The target is a sigma-70 family RNA polymerase sigma factor from Eubacteriales.

Target sequence: MNISDKNITTLLESRNEQALKLLSEKYGGLCSSISYNVLGNRSDSEEVTNDTYMKVWNTIPPEKPRSLCAYVAKIVRNLSLDKLRYNNRSKRCGETDALLSELEECIPATDNTEKSAENNELKSVLNAFLAQLDERTRKIFVLRYFACYSIADISERLAITETNTTSILNRTRTKLRKYLSDKDVYIQKGE

Starting nanobody, numbered sequentially along its chain: EVQLVESGGGVVQPGGSLRLSCAASGFTISINNMYWYRQAAGIERELIAAISDGGSTYYVDSVKGRFTISRDNSENTMYLQMNSLRAEDTGLYYCARVVGFSRGSSGSFKTDYSWGQGTLVTVSS

Co-folded model of the target and the binder:
Amino acid sequence: MNISDKNITTLLESRNEQALKLLSEKYGGLCSSISYNVLGNRSDSEEVTNDTYMKVWNTIPPEKPRSLCAYVAKIVRNLSLDKLRYNNRSKRCGETDALLSELEECIPATDNTEKSAENNELKSVLNAFLAQLDERTRKIFVLRYFACYSIADISERLAITETNTTSILNRTRTKLRKYLSDKDVYIQKGE
Amino acid sequence: EVQLVESGGGVVQPGGSLRLSCAASGFTISINNMYWYRQAAGIERELIAAISDGGSTYYVDSVKGRFTISRDNSENTMYLQMNSLRAEDTGLYYCARVVGFSRGSSGSFKTDYSWGQGTLVTVSS
Repeated sequence: MNISDKNITTLLESRNEQALKLLSEKYGGLCSSISYNVLGNRSDSEEVTNDTYMKVWNTIPPEKPRSLCAYVAKIVRNLSLDKLRYNNRSKRCGETDALLSELEECIPATDNTEKSAENNELKSVLNAFLAQLDERTRKIFVLRYFACYSIADISERLAITETNTTSILNRTRTKLRKYLSDKDVYIQKGE
Repeated sequence: EVQLVESGGGVVQPGGSLRLSCAASGFTISINNMYWYRQAAGIERELIAAISDGGSTYYVDSVKGRFTISRDNSENTMYLQMNSLRAEDTGLYYCARVVGFSRGSSGSFKTDYSWGQGTLVTVSS
């Protein structure tokens, strides 16, 4: 059966709980895909997916999104990012946001649709980039950005100064920025 | 303890005006989406107006242009200004907040609301 967004929105406005069933049937796969790509954990993904339905119910009405699909996608992405920050709070104290910002500086923003960064393509390009780094530089980069270690922890673990660690990371980010630009890898912002 | 207390109901003539208040305690009204429902005799409660945490508003067609939902965050109070009242506006008026969801074994959802006790509005000559 084809489920229309208009029907879901009409049911939401009449406060008919059938809207939630239809929302989950139509958008459950999208919510799971987006949340799992952010969280990497099925239990957290299911929790965020259910929270997305609750948020839609609690906001429509009065909200009148032009696209229900885009609205649902925005909510699940935002809740996934909130959950990721919460999961990291006790161990990394907001470091995840700083780390993401550092990597985002390497990825040019564009409205060009010829090359949008997809999860598999970005992973392949990043793996190729990491393979070009010497072993020490690669280890520092991985510890910082994939294992979320602080500069101090990396420095202690590898017996180098924090200044040295920071210098290596700065140079590596510059190389990554050029590498991604040369491969035409872009992230589409605002979507 | 979460409480919603409606007030401001009364008897008014057709064409008259009335302002309902919903005082909230136990939660912050400004970060919640809030709703006004009404219940006429023998009918289930029906949504009539909503306000989001961002200030967006919604009205059903029967009250659009006549009713205005608003809130005062400093007093943690929501309002419903009712103008050009008609006989069919007579009923119990409730403010409400969604407090939870449950999912049944068949995949259906059930929503839980926090309700006030209601305030009676009577429109008669």

All structures and outcomes below come from computation, and none has been measured in an experiment.

The first candidate combines N33L in CDR1 with S52V in CDR2. Binder N33 rests against target N58 and hydrogen-bonds to its backbone, while binder S52 lies on target P62 and hydrogen-bonds to E63. The modelled interface deteriorates sharply relative to the starting design, and no reliable binding pose emerges. Neither new side chain can form a hydrogen bond, a plausible cause, although their effects cannot be separated.

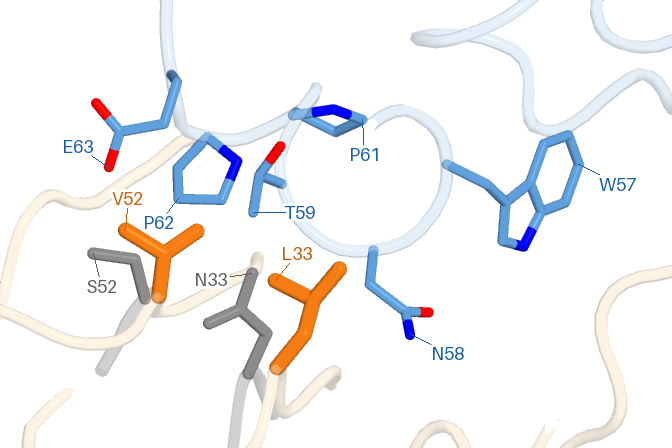
N33L and S52V are overlaid on the earlier pose near target N58, P62 and E63, with old side chains gray, new ones orange and target residues blue. The close-ups each come from a single predicted structure, whose polar contacts are dashed; the description keeps to bonds found in a majority of the models.

Two CDR3 replacements follow, V98I and F109Y. V98 contacts target W57 and N58, and F109 sits against target L20, K21, S24 and Y53. This candidate is expected to be a much weaker binder than the starting design. Its placement is too uncertain to assign contacts, but the extra methyl group or the ring hydroxyl may fit poorly against these helices.

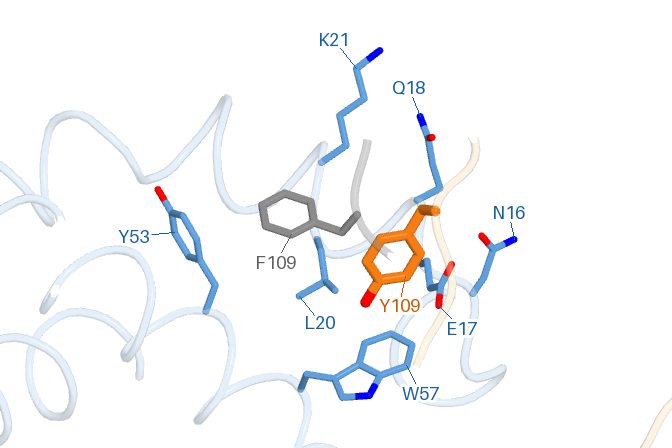
F109Y is superimposed on the earlier pose beside target L20, K21 and Y53.

Y58E replaces a CDR2 tyrosine that lies against target E13, P61 and P62. The candidate underperforms the starting design by a wide margin in silico and has no dependable pose. Glutamate probably costs the prolines an aromatic partner while bringing a negative charge close to that of E13.

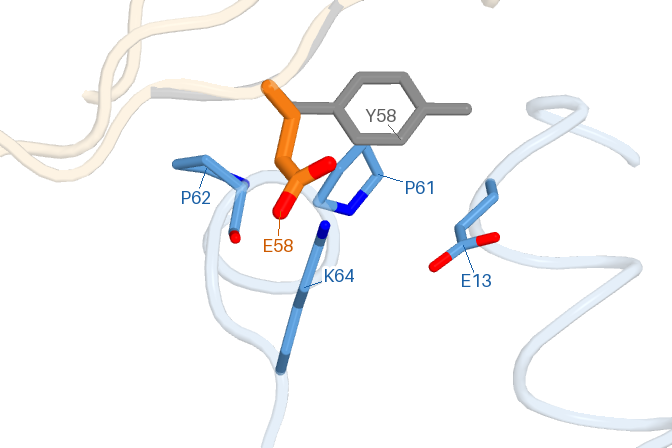
Y58E is placed on the earlier pose among target E13, P61 and P62.

Another candidate carries A50I, R103N and F109L. Binder A50 in CDR2 contacts target P62, R103 in CDR3 grazes target S24 and N50, and F109 covers the patch around target L20 and Y53. Together the replacements are expected to reduce affinity greatly, so the starting design is retained. With no trustworthy pose, crowding at P62 and loss of the aromatic ring remain only possible explanations.

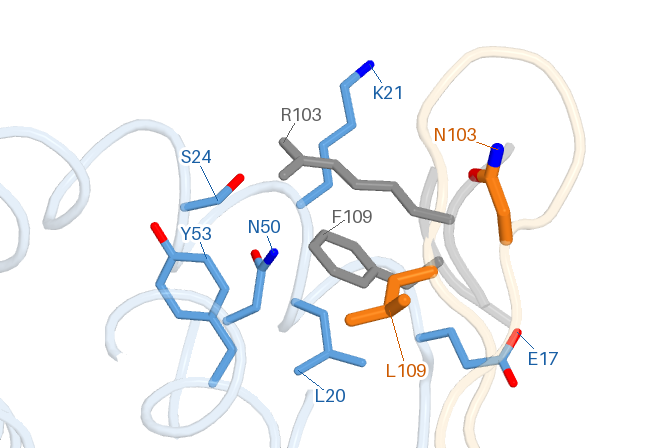
F109L and R103N are overlaid on the earlier pose near target L20, S24, N50 and Y53.

F101M changes a CDR3 residue whose ring rests on target M54. The modelled interface improves substantially, and this becomes the best design so far. M101 keeps the M54 contact and also reaches target L20 and Y53, while binder Y35 gains a hydrogen bond to target N58. The flexible, unbranched methionine probably settles among these hydrophobic residues more readily than a rigid ring.

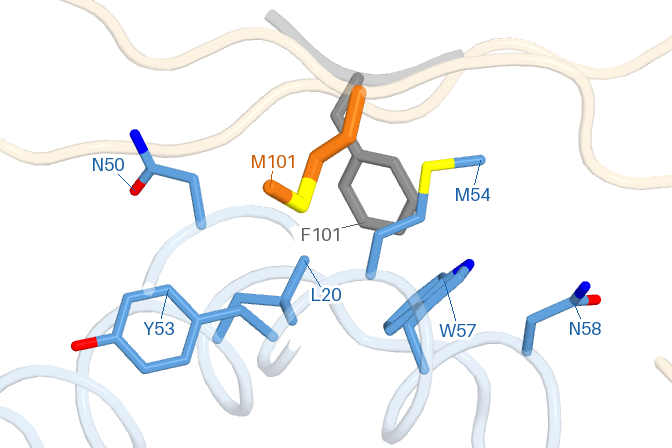
F101M is shown with target L20, Y53 and M54.

With M101 in place, T111V alters a CDR3 threonine that contacts target E17 and W57 and hydrogen-bonds to E17 through both backbone and side chain. Predicted affinity is essentially unchanged, and the replacement is not adopted. V111 preserves the packing and the backbone bond, but the side-chain bond disappears, as does one from binder Y113 to target R15. Valine resembles threonine in shape, which appears to matter more here than the hydroxyl.

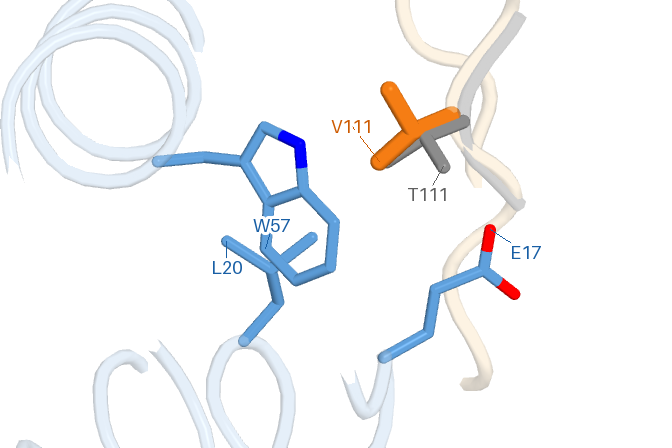
T111V appears beside target E17, L20 and W57.

V98P, G104D and F109Y are then combined in CDR3. V98 touches target W57 and N58, G104 has no persistent partner, and F109 meets target L20, K21, S24 and Y53. In silico, the candidate heavily underperforms the best design so far. P98 retains only N58, D104 stays unengaged, and Y109 keeps only L20 and Y53. Binder Y35 also loses a hydrogen bond to target N58. Thinner packing may explain the decline, but no single replacement can be blamed.

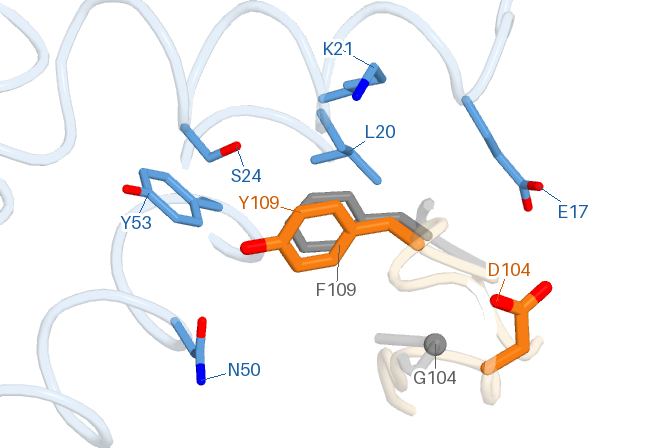
F109Y and G104D are drawn with target L20, K21, S24 and Y53.

The next candidate introduces V99F, F109V and T111F. V99 only brushes target M54, F109 occupies the patch around target L20, and T111 lies against target E17 and W57. A far weaker binder is expected, and its position on the target is unresolved. Valine may leave the F109 site underfilled, while the new rings may be too bulky for theirs.

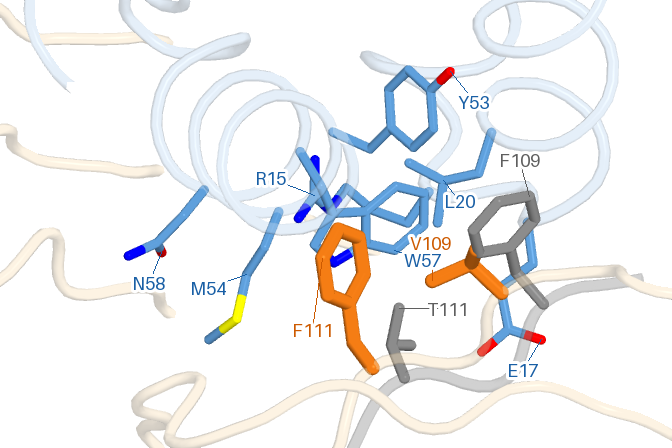
T111F and F109V are superimposed on the earlier pose near target E17, L20, Y53 and W57.

T57V and F109S pair a change to a CDR2 residue that skims target P62 with removal of the ring that covers target L20 and Y53. The modelled interface deteriorates severely, leaving no credible pose. Small, polar serine is the likelier cause, given how much packing F109 provides, but it is not tested alone.

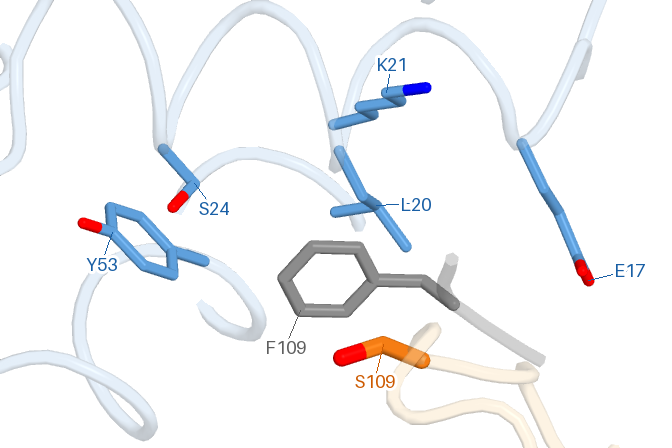
F109S is shown with target L20, K21, S24 and Y53.

Y58W is tried together with T111V. Binder Y58 contacts target E13, P61 and P62, and T111 engages target E17 and W57. The pair is expected to enhance affinity, and both are carried forward with M101. W58 keeps the tyrosine's partners, and V111 again retains its packing and backbone bond. Binder A50 now reaches target P61 and M101 reaches target N50, although V98 leaves target W57. Because T111V alone is neutral, the gain probably comes from tryptophan presenting a broader ring to the prolines.

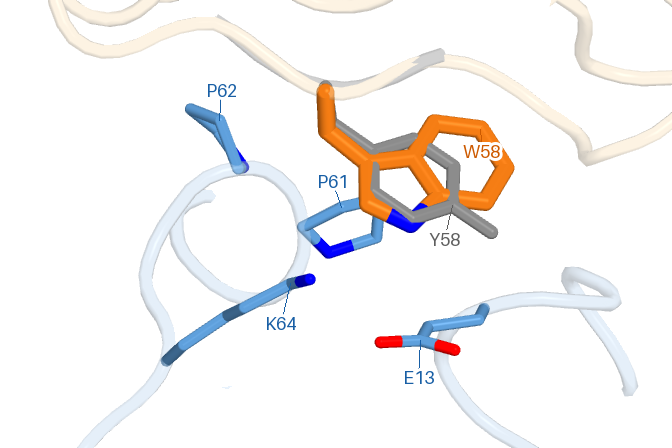
Y58W appears among target E13, P61, P62 and K64.

A further candidate combines the reversion W58Y with M101Y and F109Y. W58 lies on target E13, P61 and P62, M101 on target L20, N50, Y53 and M54, and F109 on target L20, K21, S24 and Y53. It markedly underperforms in silico. Y58 loses E13, Y101 loses L20 and Y53, and Y109 trades K21 and S24 for a hydrogen bond to N50. Framework contacts from Y37 to target R15 and from L47 to target P61 also vanish. The new bond apparently cannot offset so much lost packing.

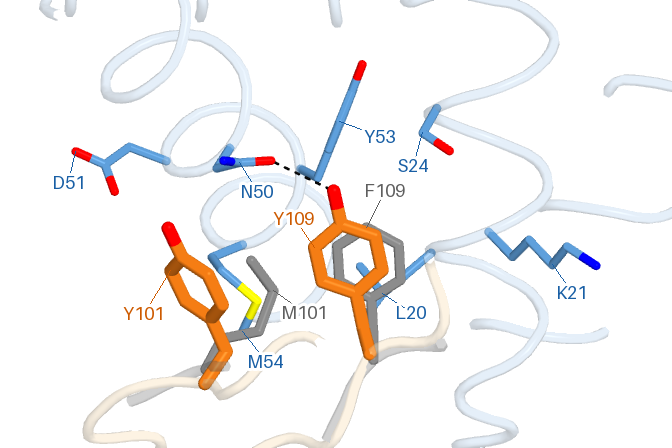
F109Y and M101Y are drawn near target L20, N50, Y53 and M54.

S52G removes the CDR2 side chain that touches target P62 and hydrogen-bonds to E63. The candidate performs about as well in silico as the best design so far, and serine stays. G52 makes only glancing contact with P62. Binder N33 gains contact with target T59, binder Y35 loses a hydrogen bond to target N58, and binder D53 approaches the like-charged target E63. The serine's bond seems dispensable, though these shifts may offset one another.

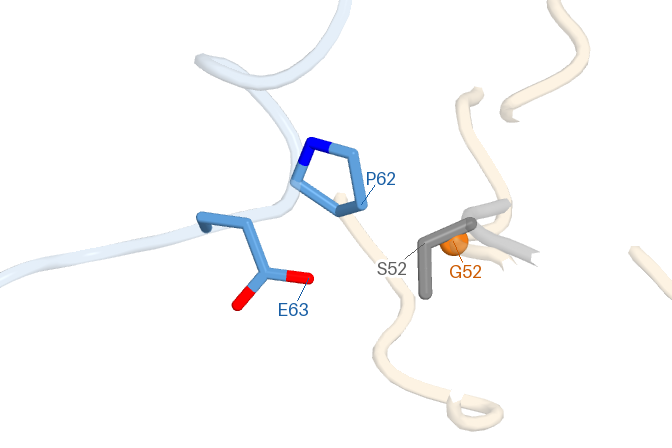
S52G is shown beside target P62 and E63.

R103K exchanges a CDR3 arginine that, in the current design, hydrogen-bonds to target N50. Little change in affinity is expected, and arginine is kept. Lysine preserves the charge but scarcely reaches N50, suggesting that this hydrogen bond contributes little.

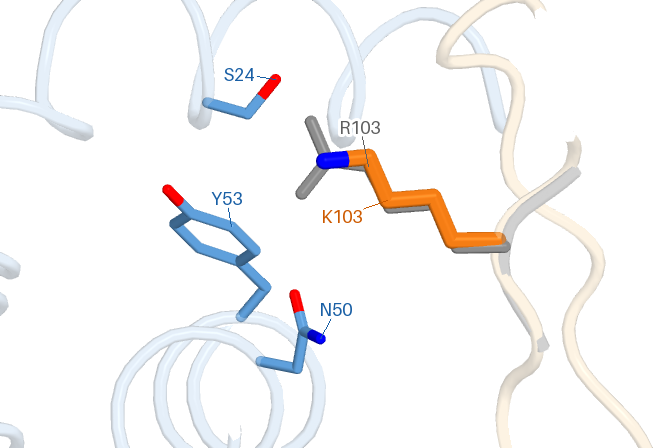
R103K appears with target S24, N50 and Y53.

W58Y and M101Y are next paired with F109 left intact. W58 covers target E13, P61 and P62, while M101 spans target L20, N50, Y53 and M54. The modelled interface deteriorates greatly. Y58 keeps the same partners, but Y101 again misses L20 and Y53. Binder Y35 loses its hydrogen bond to the target P61 backbone, A50 leaves P61, and F109 leaves target S24. Since phenylalanine at 101 also misses L20 and Y53, a ring probably suits this site poorly, though giving up tryptophan may contribute too.

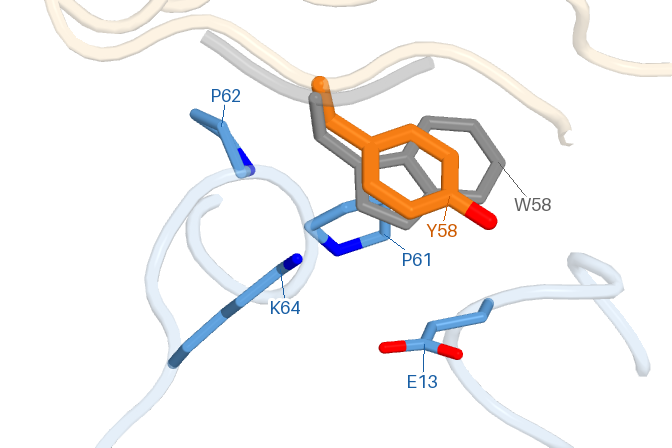
W58Y is drawn with target E13, P61 and P62.

Another candidate brings together N33T, V98P and S108N. N33 hydrogen-bonds to the target N58 backbone, V98 now contacts target M54 and N58, and S108 in CDR3 has no lasting partner. This combination outperforms the best design so far in silico and replaces it. T33 keeps the backbone bond and adds contact with target P62, P98 retains valine's partners, and N108 hydrogen-bonds to target K21. Binder Y35 gains packing against target P61 but loses a hydrogen bond to N58, and binder Y37 loses its bond to target R15. The added contacts, and perhaps a loop stiffened by proline, may account for the gain, which belongs to the set as a whole.

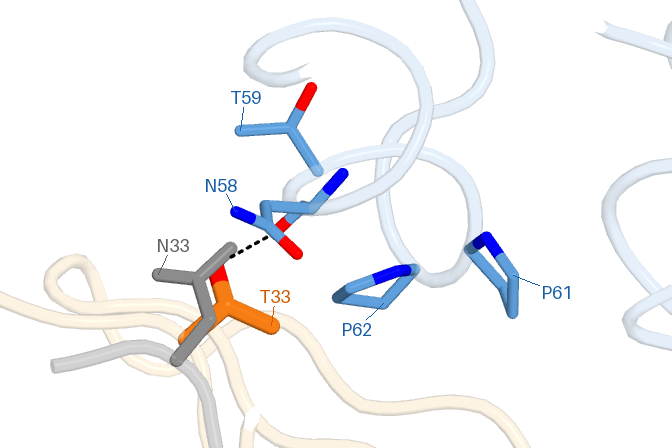
N33T is shown near target N58, T59, P61 and P62.

On this background, S52M lengthens a side chain that rests on target P62. The replacement is expected to reduce affinity considerably. M52 contacts both P62 and E63, but binder T33 and A50 lose their packing against P62, and Y35 loses its packing against target P61. As glycine is tolerated here, the likely problem is bulk that holds neighboring binder residues away from the target loop.

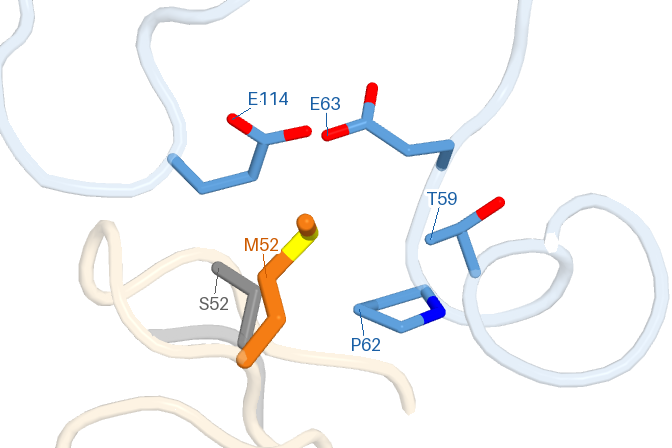
S52M is shown near target T59, P62 and E63, with the old binder overlaid on the new pose.

Y35V replaces the CDR1 tyrosine that lies against target N58 and P61 and hydrogen-bonds to their backbones. Predicted affinity stays about level, and tyrosine is retained. V35 makes no sustained contact, binder T33 loses its bond to the target N58 backbone, and V111 loses its packing against target E17. The contacts do not explain why these losses cost so little.

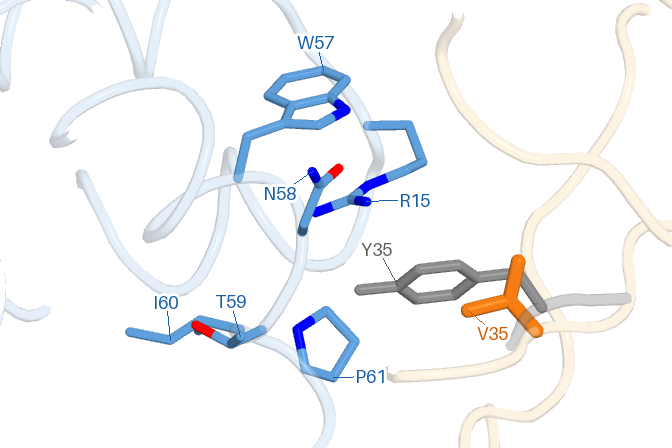
Y35V appears with target R15, N58 and P61.

The best design overall carries N33T, Y58W, V98P, F101M, S108N and T111V. Its interface is predicted with confidence, and it is expected to be a much stronger binder than the starting nanobody.

Final sequence: EVQLVESGGGVVQPGGSLRLSCAASGFTISINTMYWYRQAAGIERELIAAISDGGSTWYVDSVKGRFTISRDNSENTMYLQMNSLRAEDTGLYYCARPVGMSRGSSGNFKVDYSWGQGTLVTVSS

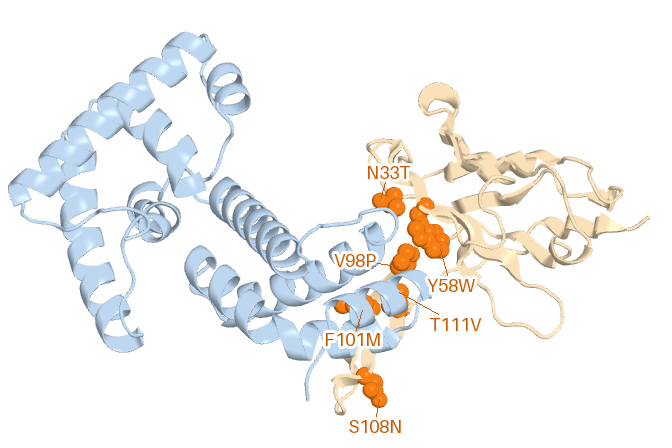
The whole final complex shows the target in pale blue and the binder in pale orange, with side chains that differ from the start as orange spheres.

The predictions favor a binder that fits closely against two parts of this target. On the helical surface around target L20, Y53 and M54, they favor flexible, hydrophobic methionine at binder position 101 over phenylalanine or tyrosine. They also favor keeping phenylalanine at 109, since every candidate that changes it fares much worse, although always alongside other replacements. At 111, either threonine or valine serves, covering target W57 while the binder backbone bonds to target E17.

At the target's P61 and P62 loop, the predictions favor a broad aromatic residue at binder position 58, preferably tryptophan, and a small one at 52, either serine or glycine. Binder T33, P98 and N108 are favored as a group. The side-chain hydrogen bonds of binder S52, R103 and T111 each appear dispensable, as does the Y35 ring. The changes to avoid are a negative charge at binder position 58 near target E13, a long side chain at 52, an aromatic ring at 101 and, most likely, any smaller or more polar residue at 109.